Scientist: The target is a DUF1330 domain-containing protein from Alphaproteobacteria: MSALFISRVTIKDQAKFQEYLRLSKELASKYGAKLLGSGNTPRALSGSHAPHQLAVVVSFPSMDELDRWHDSEDYQALIPLRQDASDQEITVYQMAN

The starting design is a 63-residue minibinder: SEELESLLQQYAETKVEYERYKEIVKAGGDEEAKRTHMNLGSILFMLEMQIADAIKEDAEAAQ

This is the structural model for those sequences.
Amino acid sequence: MSALFISRVTIKDQAKFQEYLRLSKELASKYGAKLLGSGNTPRALSGSHAPHQLAVVVSFPSMDELDRWHDSEDYQALIPLRQDASDQEITVYQMAN
Amino acid sequence: SEELESLLQQYAETKVEYERYKEIVKAGGDEEAKRTHMNLGSILFMLEMQIADAIKEDAEAAQ
């Protein structure tokens, strides 16, 4: 059953964010990740969330692959770059399928 | 493919907005305009990655 990764992003440094995106995509693809899409101009139709500027949506083949990716040494090493580049609020979901 | 065609359309539309905000920022745009320009740049970058993946998938399906 697939897993969904959704990040709400505010960019602090564009060049570093693009570098993070390139490196994280290369790594995450080894775990079967697929970038489903991205969006800007967030608008709440119901409820409230912290302000952010764009969203990134990624699928993984399973929560196990997502956990292995997230807990990997290679990804953990990217977190300082992610934090220098952006503020991200990340939520993951176990998909029912 | 329909996926590739849809992504290319999204890229073209986003590119128009990106270029518009680039000119606004050059003309002395405020912090909101600079942020929008930056966000559109990142969206284009991600669309480029999705387009590359879609091209690769189409080529693999044809093998």

Where do they meet?

Colleague: The binder's second helix lies across target helix and strand residues, including hydrophobic Phe17, Leu21, Leu35, Leu54 and Val56, with Lys25 and Lys34 nearby. Every structure and outcome here is computed rather than measured.

Scientist: The first round changes binder Met46, which rests against target Leu21, Leu35, Ser38 and Val56, to Leu. How would you describe the impact on binding?

Colleague: Negligible, the prediction says. Leu reaches the same residues, so it seems an adequate hydrophobic substitute. The starting sequence remains our working design.

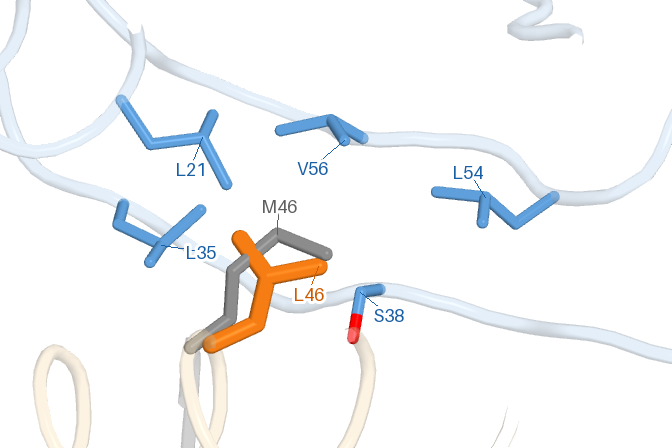
Binder Met46 to Leu, old side chain gray and new orange, with target Leu21, Leu35, Ser38, Leu54 and Val56 in blue. Each close-up shows one of several predicted models, with close polar atoms joined by dashes; a bond that most other predictions lack is treated as absent in the text.

Scientist: Next come Leu40 to Met, Ile43 to Glu and Met46 to Arg. Leu40 grazes target Asn40, while Ile43 contacts target Asn40 and Leu54. Is this a better binder?

Colleague: No, it is predicted to be far worse, with no reliable pose. Burying charges among hydrophobic residues is a plausible cause.

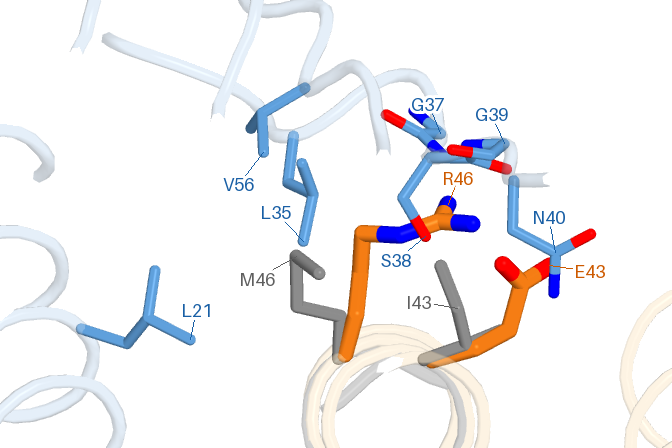
Met46 to Arg and Ile43 to Glu, laid onto the earlier pose, near target Leu21, Leu35 and Asn40.

Scientist: Met38 touches target Ile11 and Gln14, and Asp53 pairs with target Lys25. Do Met38 to Gln and Asp53 to Gly weaken or strengthen association?

Colleague: They weaken it in the model, leaving the placement uncertain. Lost hydrophobic contact, a missing salt bridge or glycine's flexibility could each contribute.

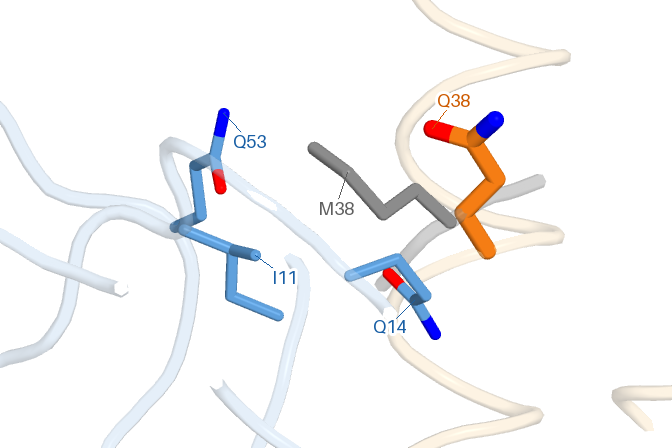
Met38 to Gln beside target Ile11, Gln14 and Gln53.

Scientist: Gln50 contacts target Leu35 and hydrogen-bonds to target Leu36's backbone. Does Gln50 to Glu, with Ile43 to Trp and Asp53 to Tyr, enhance affinity?

Colleague: No, predicted affinity is greatly diminished, and no convincing pose emerges. Trp may crowd its site while Glu brings charge against a leucine.

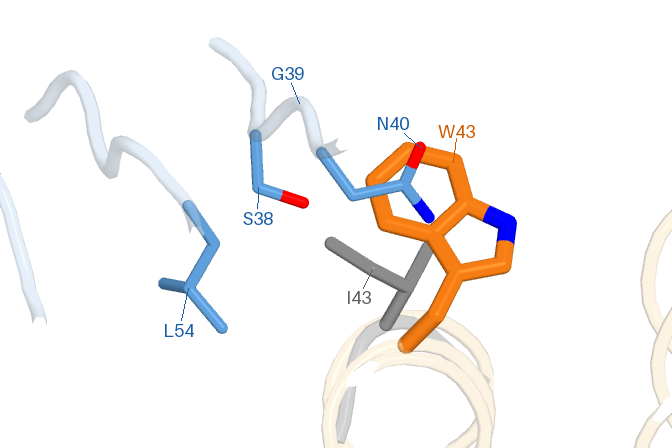
Ile43 to Trp near target Ser38, Gly39, Asn40 and Leu54.

Scientist: Arg35 leans on target Gln53, while binder Thr36 and His37 lack steady partners. What is the impact of Arg35 to Gln, Thr36 to Gln and His37 to Phe?

Colleague: Positive, by prediction, and all three enter the working design. Gln35 keeps that contact and hydrogen-bonds to target Ile11's backbone. Gln36 brushes target Asn40 and Thr41, and Phe37 brushes target Gln14. The new bond may anchor this end of the helix, but no mutation is isolated.

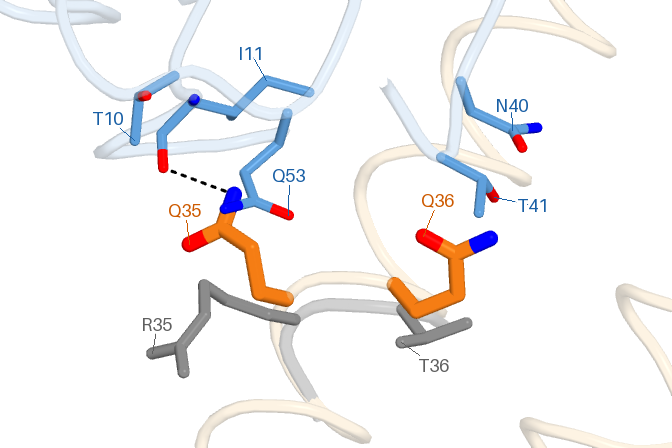
Arg35 to Gln and Thr36 to Gln near target Ile11, Asn40, Thr41 and Gln53.

Scientist: Ser42 sits against target Phe17. Does Ser42 to Ile, with Met46 to Leu, make a better binder?

Colleague: No, it is predicted to be about the same, so neither is kept. Ile42 adds target Ile11, Gln18 and Leu54, and binder Asn39 hydrogen-bonds to target Gln53. However, Leu46 loses target Ser38 and Val56, and binder Gln35 loses its backbone bond. Gains and losses may cancel.

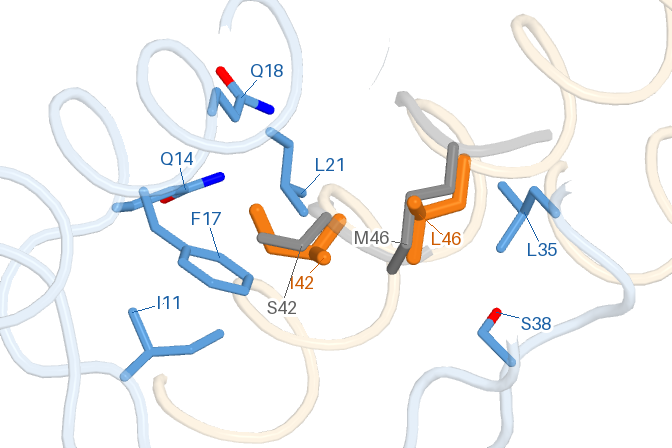
Ser42 to Ile and Met46 to Leu near target Ile11, Phe17, Leu21 and Leu35.

Scientist: Met49 lies along target Lys25. Does Met49 to Trp weaken or strengthen association?

Colleague: It weakens the modelled association, although Trp keeps that contact and adds target Leu35. The contacts don't explain the result.

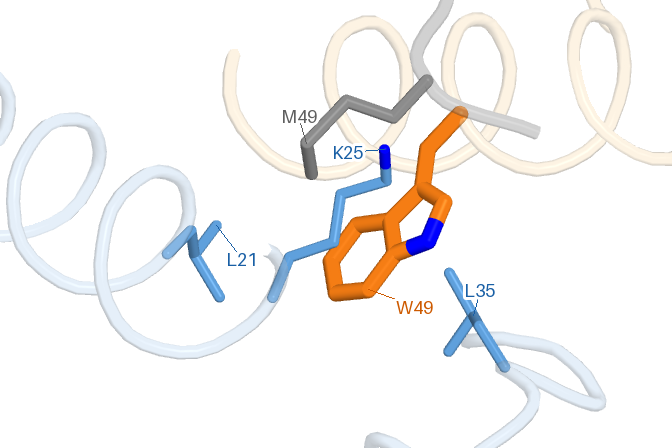
Met49 to Trp beside target Leu21, Lys25 and Leu35.

Scientist: This round returns to the residues facing target Leu54 and Val56, with Ile43 to His and Met46 to Phe. Is affinity enhanced?

Colleague: No, it is sharply diminished in the prediction, without a dependable pose. Rigid rings may fit poorly against these strands.

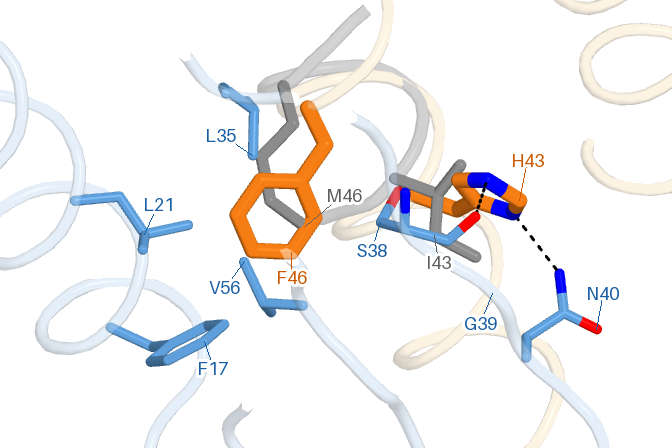
Met46 to Phe and Ile43 to His near target Leu21, Leu35, Asn40 and Val56.

Scientist: Phe45 touches target Gln18 and Leu21. How do Phe45 to Val, Met46 to Leu and Met49 to Phe affect binding?

Colleague: Positively, the model suggests, and the working design takes all three. Val45 keeps those partners, Leu46 contacts target Leu21, Leu35 and Val56, and Phe49 spans target Leu21, Arg22, Lys25 and Leu35. That broader coverage may outweigh binder Glu3 losing its salt bridge to target Lys34, though the credit belongs to the set.

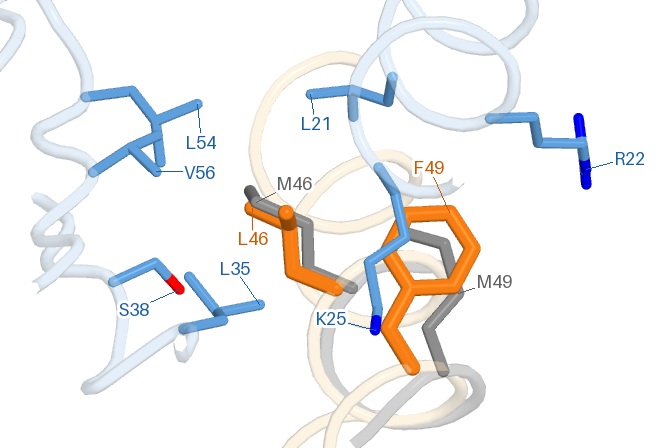
Met46 to Leu and Met49 to Phe near target Leu21, Arg22, Lys25, Leu35 and Val56.

Scientist: Gln36 now hydrogen-bonds to target Asn40, and binder Gln50 and Asp53 keep their original partners. Do Gln36 to Leu, Gln50 to Asp and Asp53 to Asn improve the binder?

Colleague: No, it is predicted to be much worse and cannot be placed reliably. Several polar interactions are at stake together, and Asp50 may be poorly suited beside target Leu35.

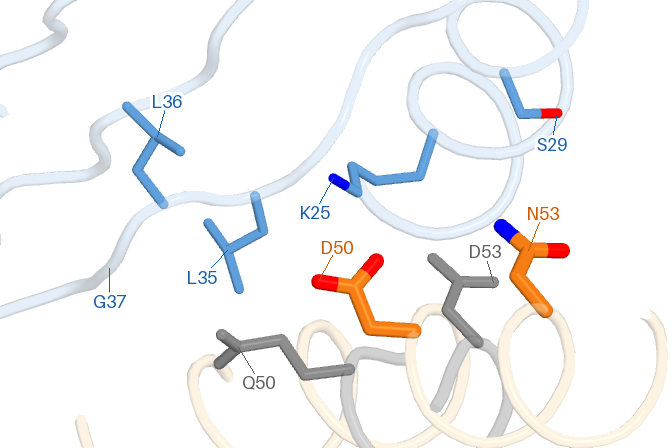
Gln50 to Asp and Asp53 to Asn near target Lys25, Leu35 and Leu36.

Scientist: Ser42 still faces target Phe17. Does Ser42 to Ala weaken or strengthen association?

Colleague: It strengthens the predicted association and is carried forward. The contact is unchanged. Alanine favors helices and has no hydroxyl to bury, which may explain the gain.

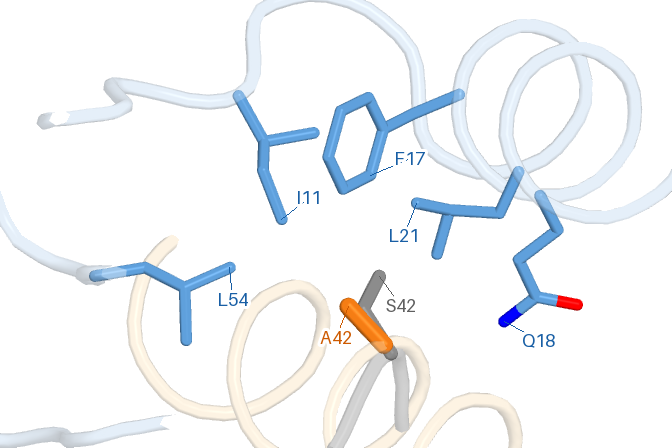
Ser42 to Ala near target Ile11, Phe17, Leu21 and Leu54.

Scientist: Ile43 contacts target Asn40 and Leu54, and Glu57 pairs with target Lys34. Do Ile43 to Asp and Glu57 to Gln enhance affinity?

Colleague: No, computed affinity falls steeply, with no trustworthy pose. Putting charge against a leucine and removing a salt bridge could both hurt.

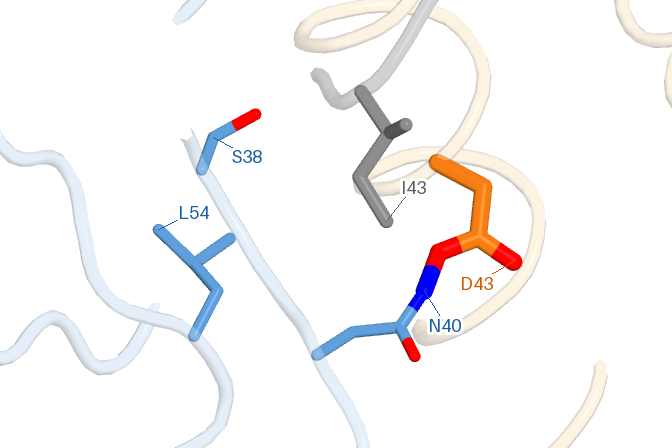
Ile43 to Asp beside target Ser38, Asn40 and Leu54.

Scientist: Tyr18, on the binder's first helix, grazes target Gln14. Gln35 bonds to target Ile11, and Phe49 covers the patch around target Lys25. What is the impact of Tyr18 to Trp, Gln35 to Glu and Phe49 to Leu?

Colleague: Strongly negative, by prediction. Trp18 has no steady partner, Glu35 only skims target Gln53, and Leu49 misses target Arg22 and Leu35. Binder Gln50 also loses its hydrogen bond. The helix probably loosens at both ends of the site.

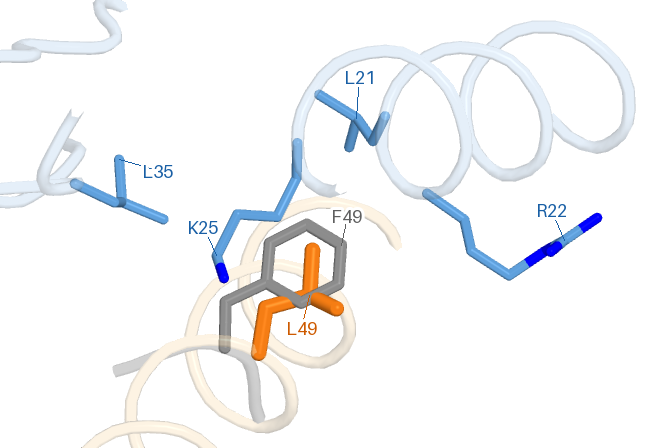
Phe49 to Leu near target Leu21, Arg22, Lys25 and Leu35.

Scientist: Leu46 nestles among target Leu21, Leu35 and Val56. Does Leu46 to Tyr make a better binder?

Colleague: No, a far worse one in the model. Tyr trades target Leu35 for Ser38 and Leu54, and the pose shifts. Binder Ala42 gains target Ile11, but binder Gln35 and Met38 lose it. The ring seems too large to fit without displacing the helix.

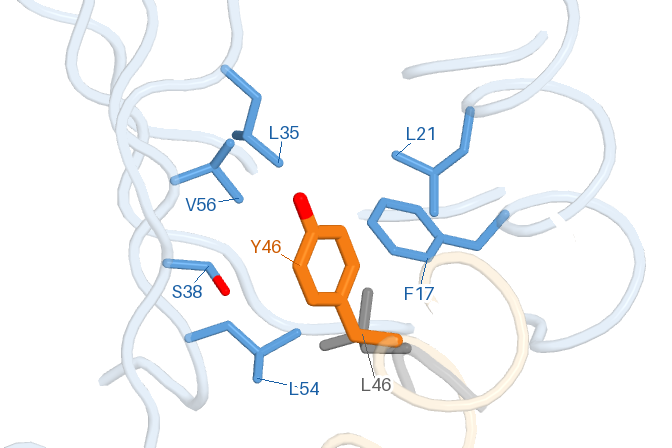
Leu46 to Tyr, with the old binder laid onto the new pose, near target Leu21, Leu35, Leu54 and Val56.

Scientist: Asn39 now only brushes target Ile11, Asn40 and Gln53, while Gln50 still meets target Leu35 and Leu36. Do Asn39 to Val and Gln50 to Met weaken or strengthen association?

Colleague: They strengthen it in the prediction, and both join the working design. Val39 settles against target Asn40 and Gln53, and Met50 against target Leu35 and Gly37. Nonpolar packing apparently outweighs losing the backbone bond at binder position 50 and Gln35's contact with target Gln53.

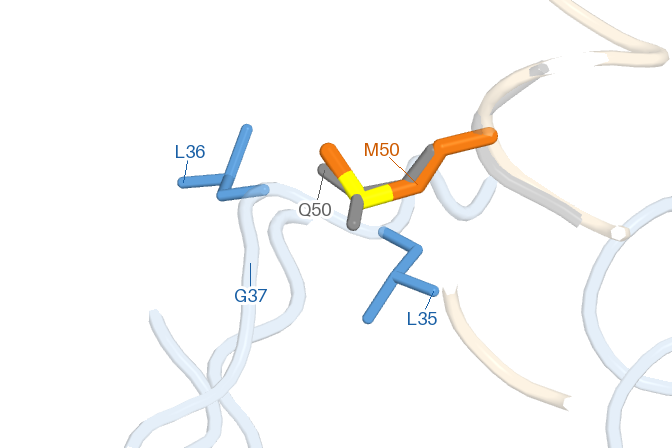
Gln50 to Met beside target Leu35, Leu36 and Gly37.

Scientist: Glu48 pairs with target Arg22, Leu46 fills its hydrophobic hollow, and Tyr18 grazes target Gln14. Do Tyr18 to Trp, Leu46 to Ala and Glu48 to Gln enhance affinity?

Colleague: No, expected affinity is greatly diminished. Trp18 and Gln48 lack steady contacts, Ala46 scarcely reaches target Leu35 and Ser38, and binder Ile43 slides from target Asn40 and Leu54 to Ser38 and Gly39. An underfilled hollow and the lost salt bridge are likely contributors.

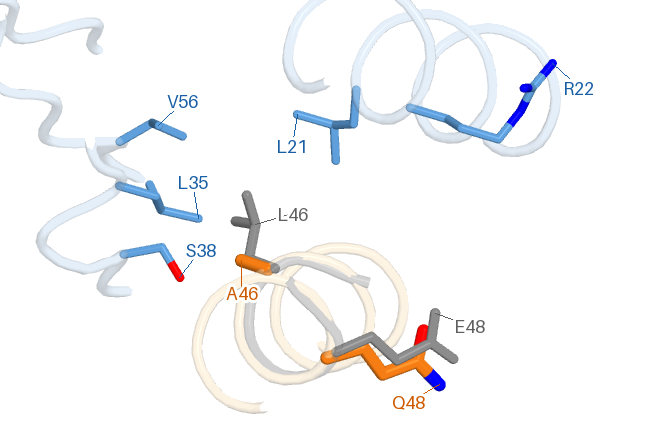
Leu46 to Ala and Glu48 to Gln near target Leu21, Arg22, Leu35 and Val56.

Scientist: Which design is best overall?

Colleague: The working design that gained Val39 and Met50, predicted to bind far better than the start: SEELESLLQQYAETKVEYERYKEIVKAGGDEEAKQQFMVLGAILVLLEFMIADAIKEDAEAAQ

It also carries Gln35, Gln36, Phe37, Ala42, Val45, Leu46 and Phe49, and its interface is modelled with confidence.

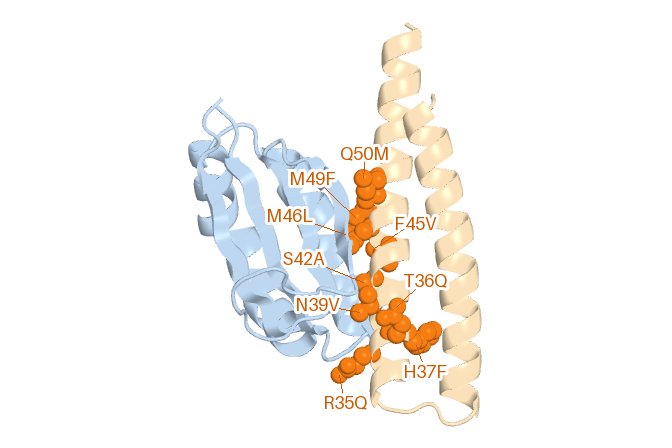
The final complex, target pale blue and binder pale orange, with side chains that differ from the start as orange spheres.

Scientist: What does this target want from a binder?

Colleague: The predictions favor a helix with a carefully sized hydrophobic face. At its center, small Ala42 faces target Phe17, Ile43 meets target Leu54, and Leu or Met at 46 fits among target Leu21, Leu35 and Val56. Binder Met38, Val39, Val45, Phe49 and Met50 extend the packing. At the edge, binder Glu48, Asp53 and Glu57 pair with target Arg22, Lys25 and Lys34, respectively.

They disfavor Tyr at binder position 46 and Trp at 49. Less certainly, since those changes come in combinations, they argue against charges or rings at 43, Arg, Phe or Ala at 46, acids at 50, and removing the acidic partners along the edge.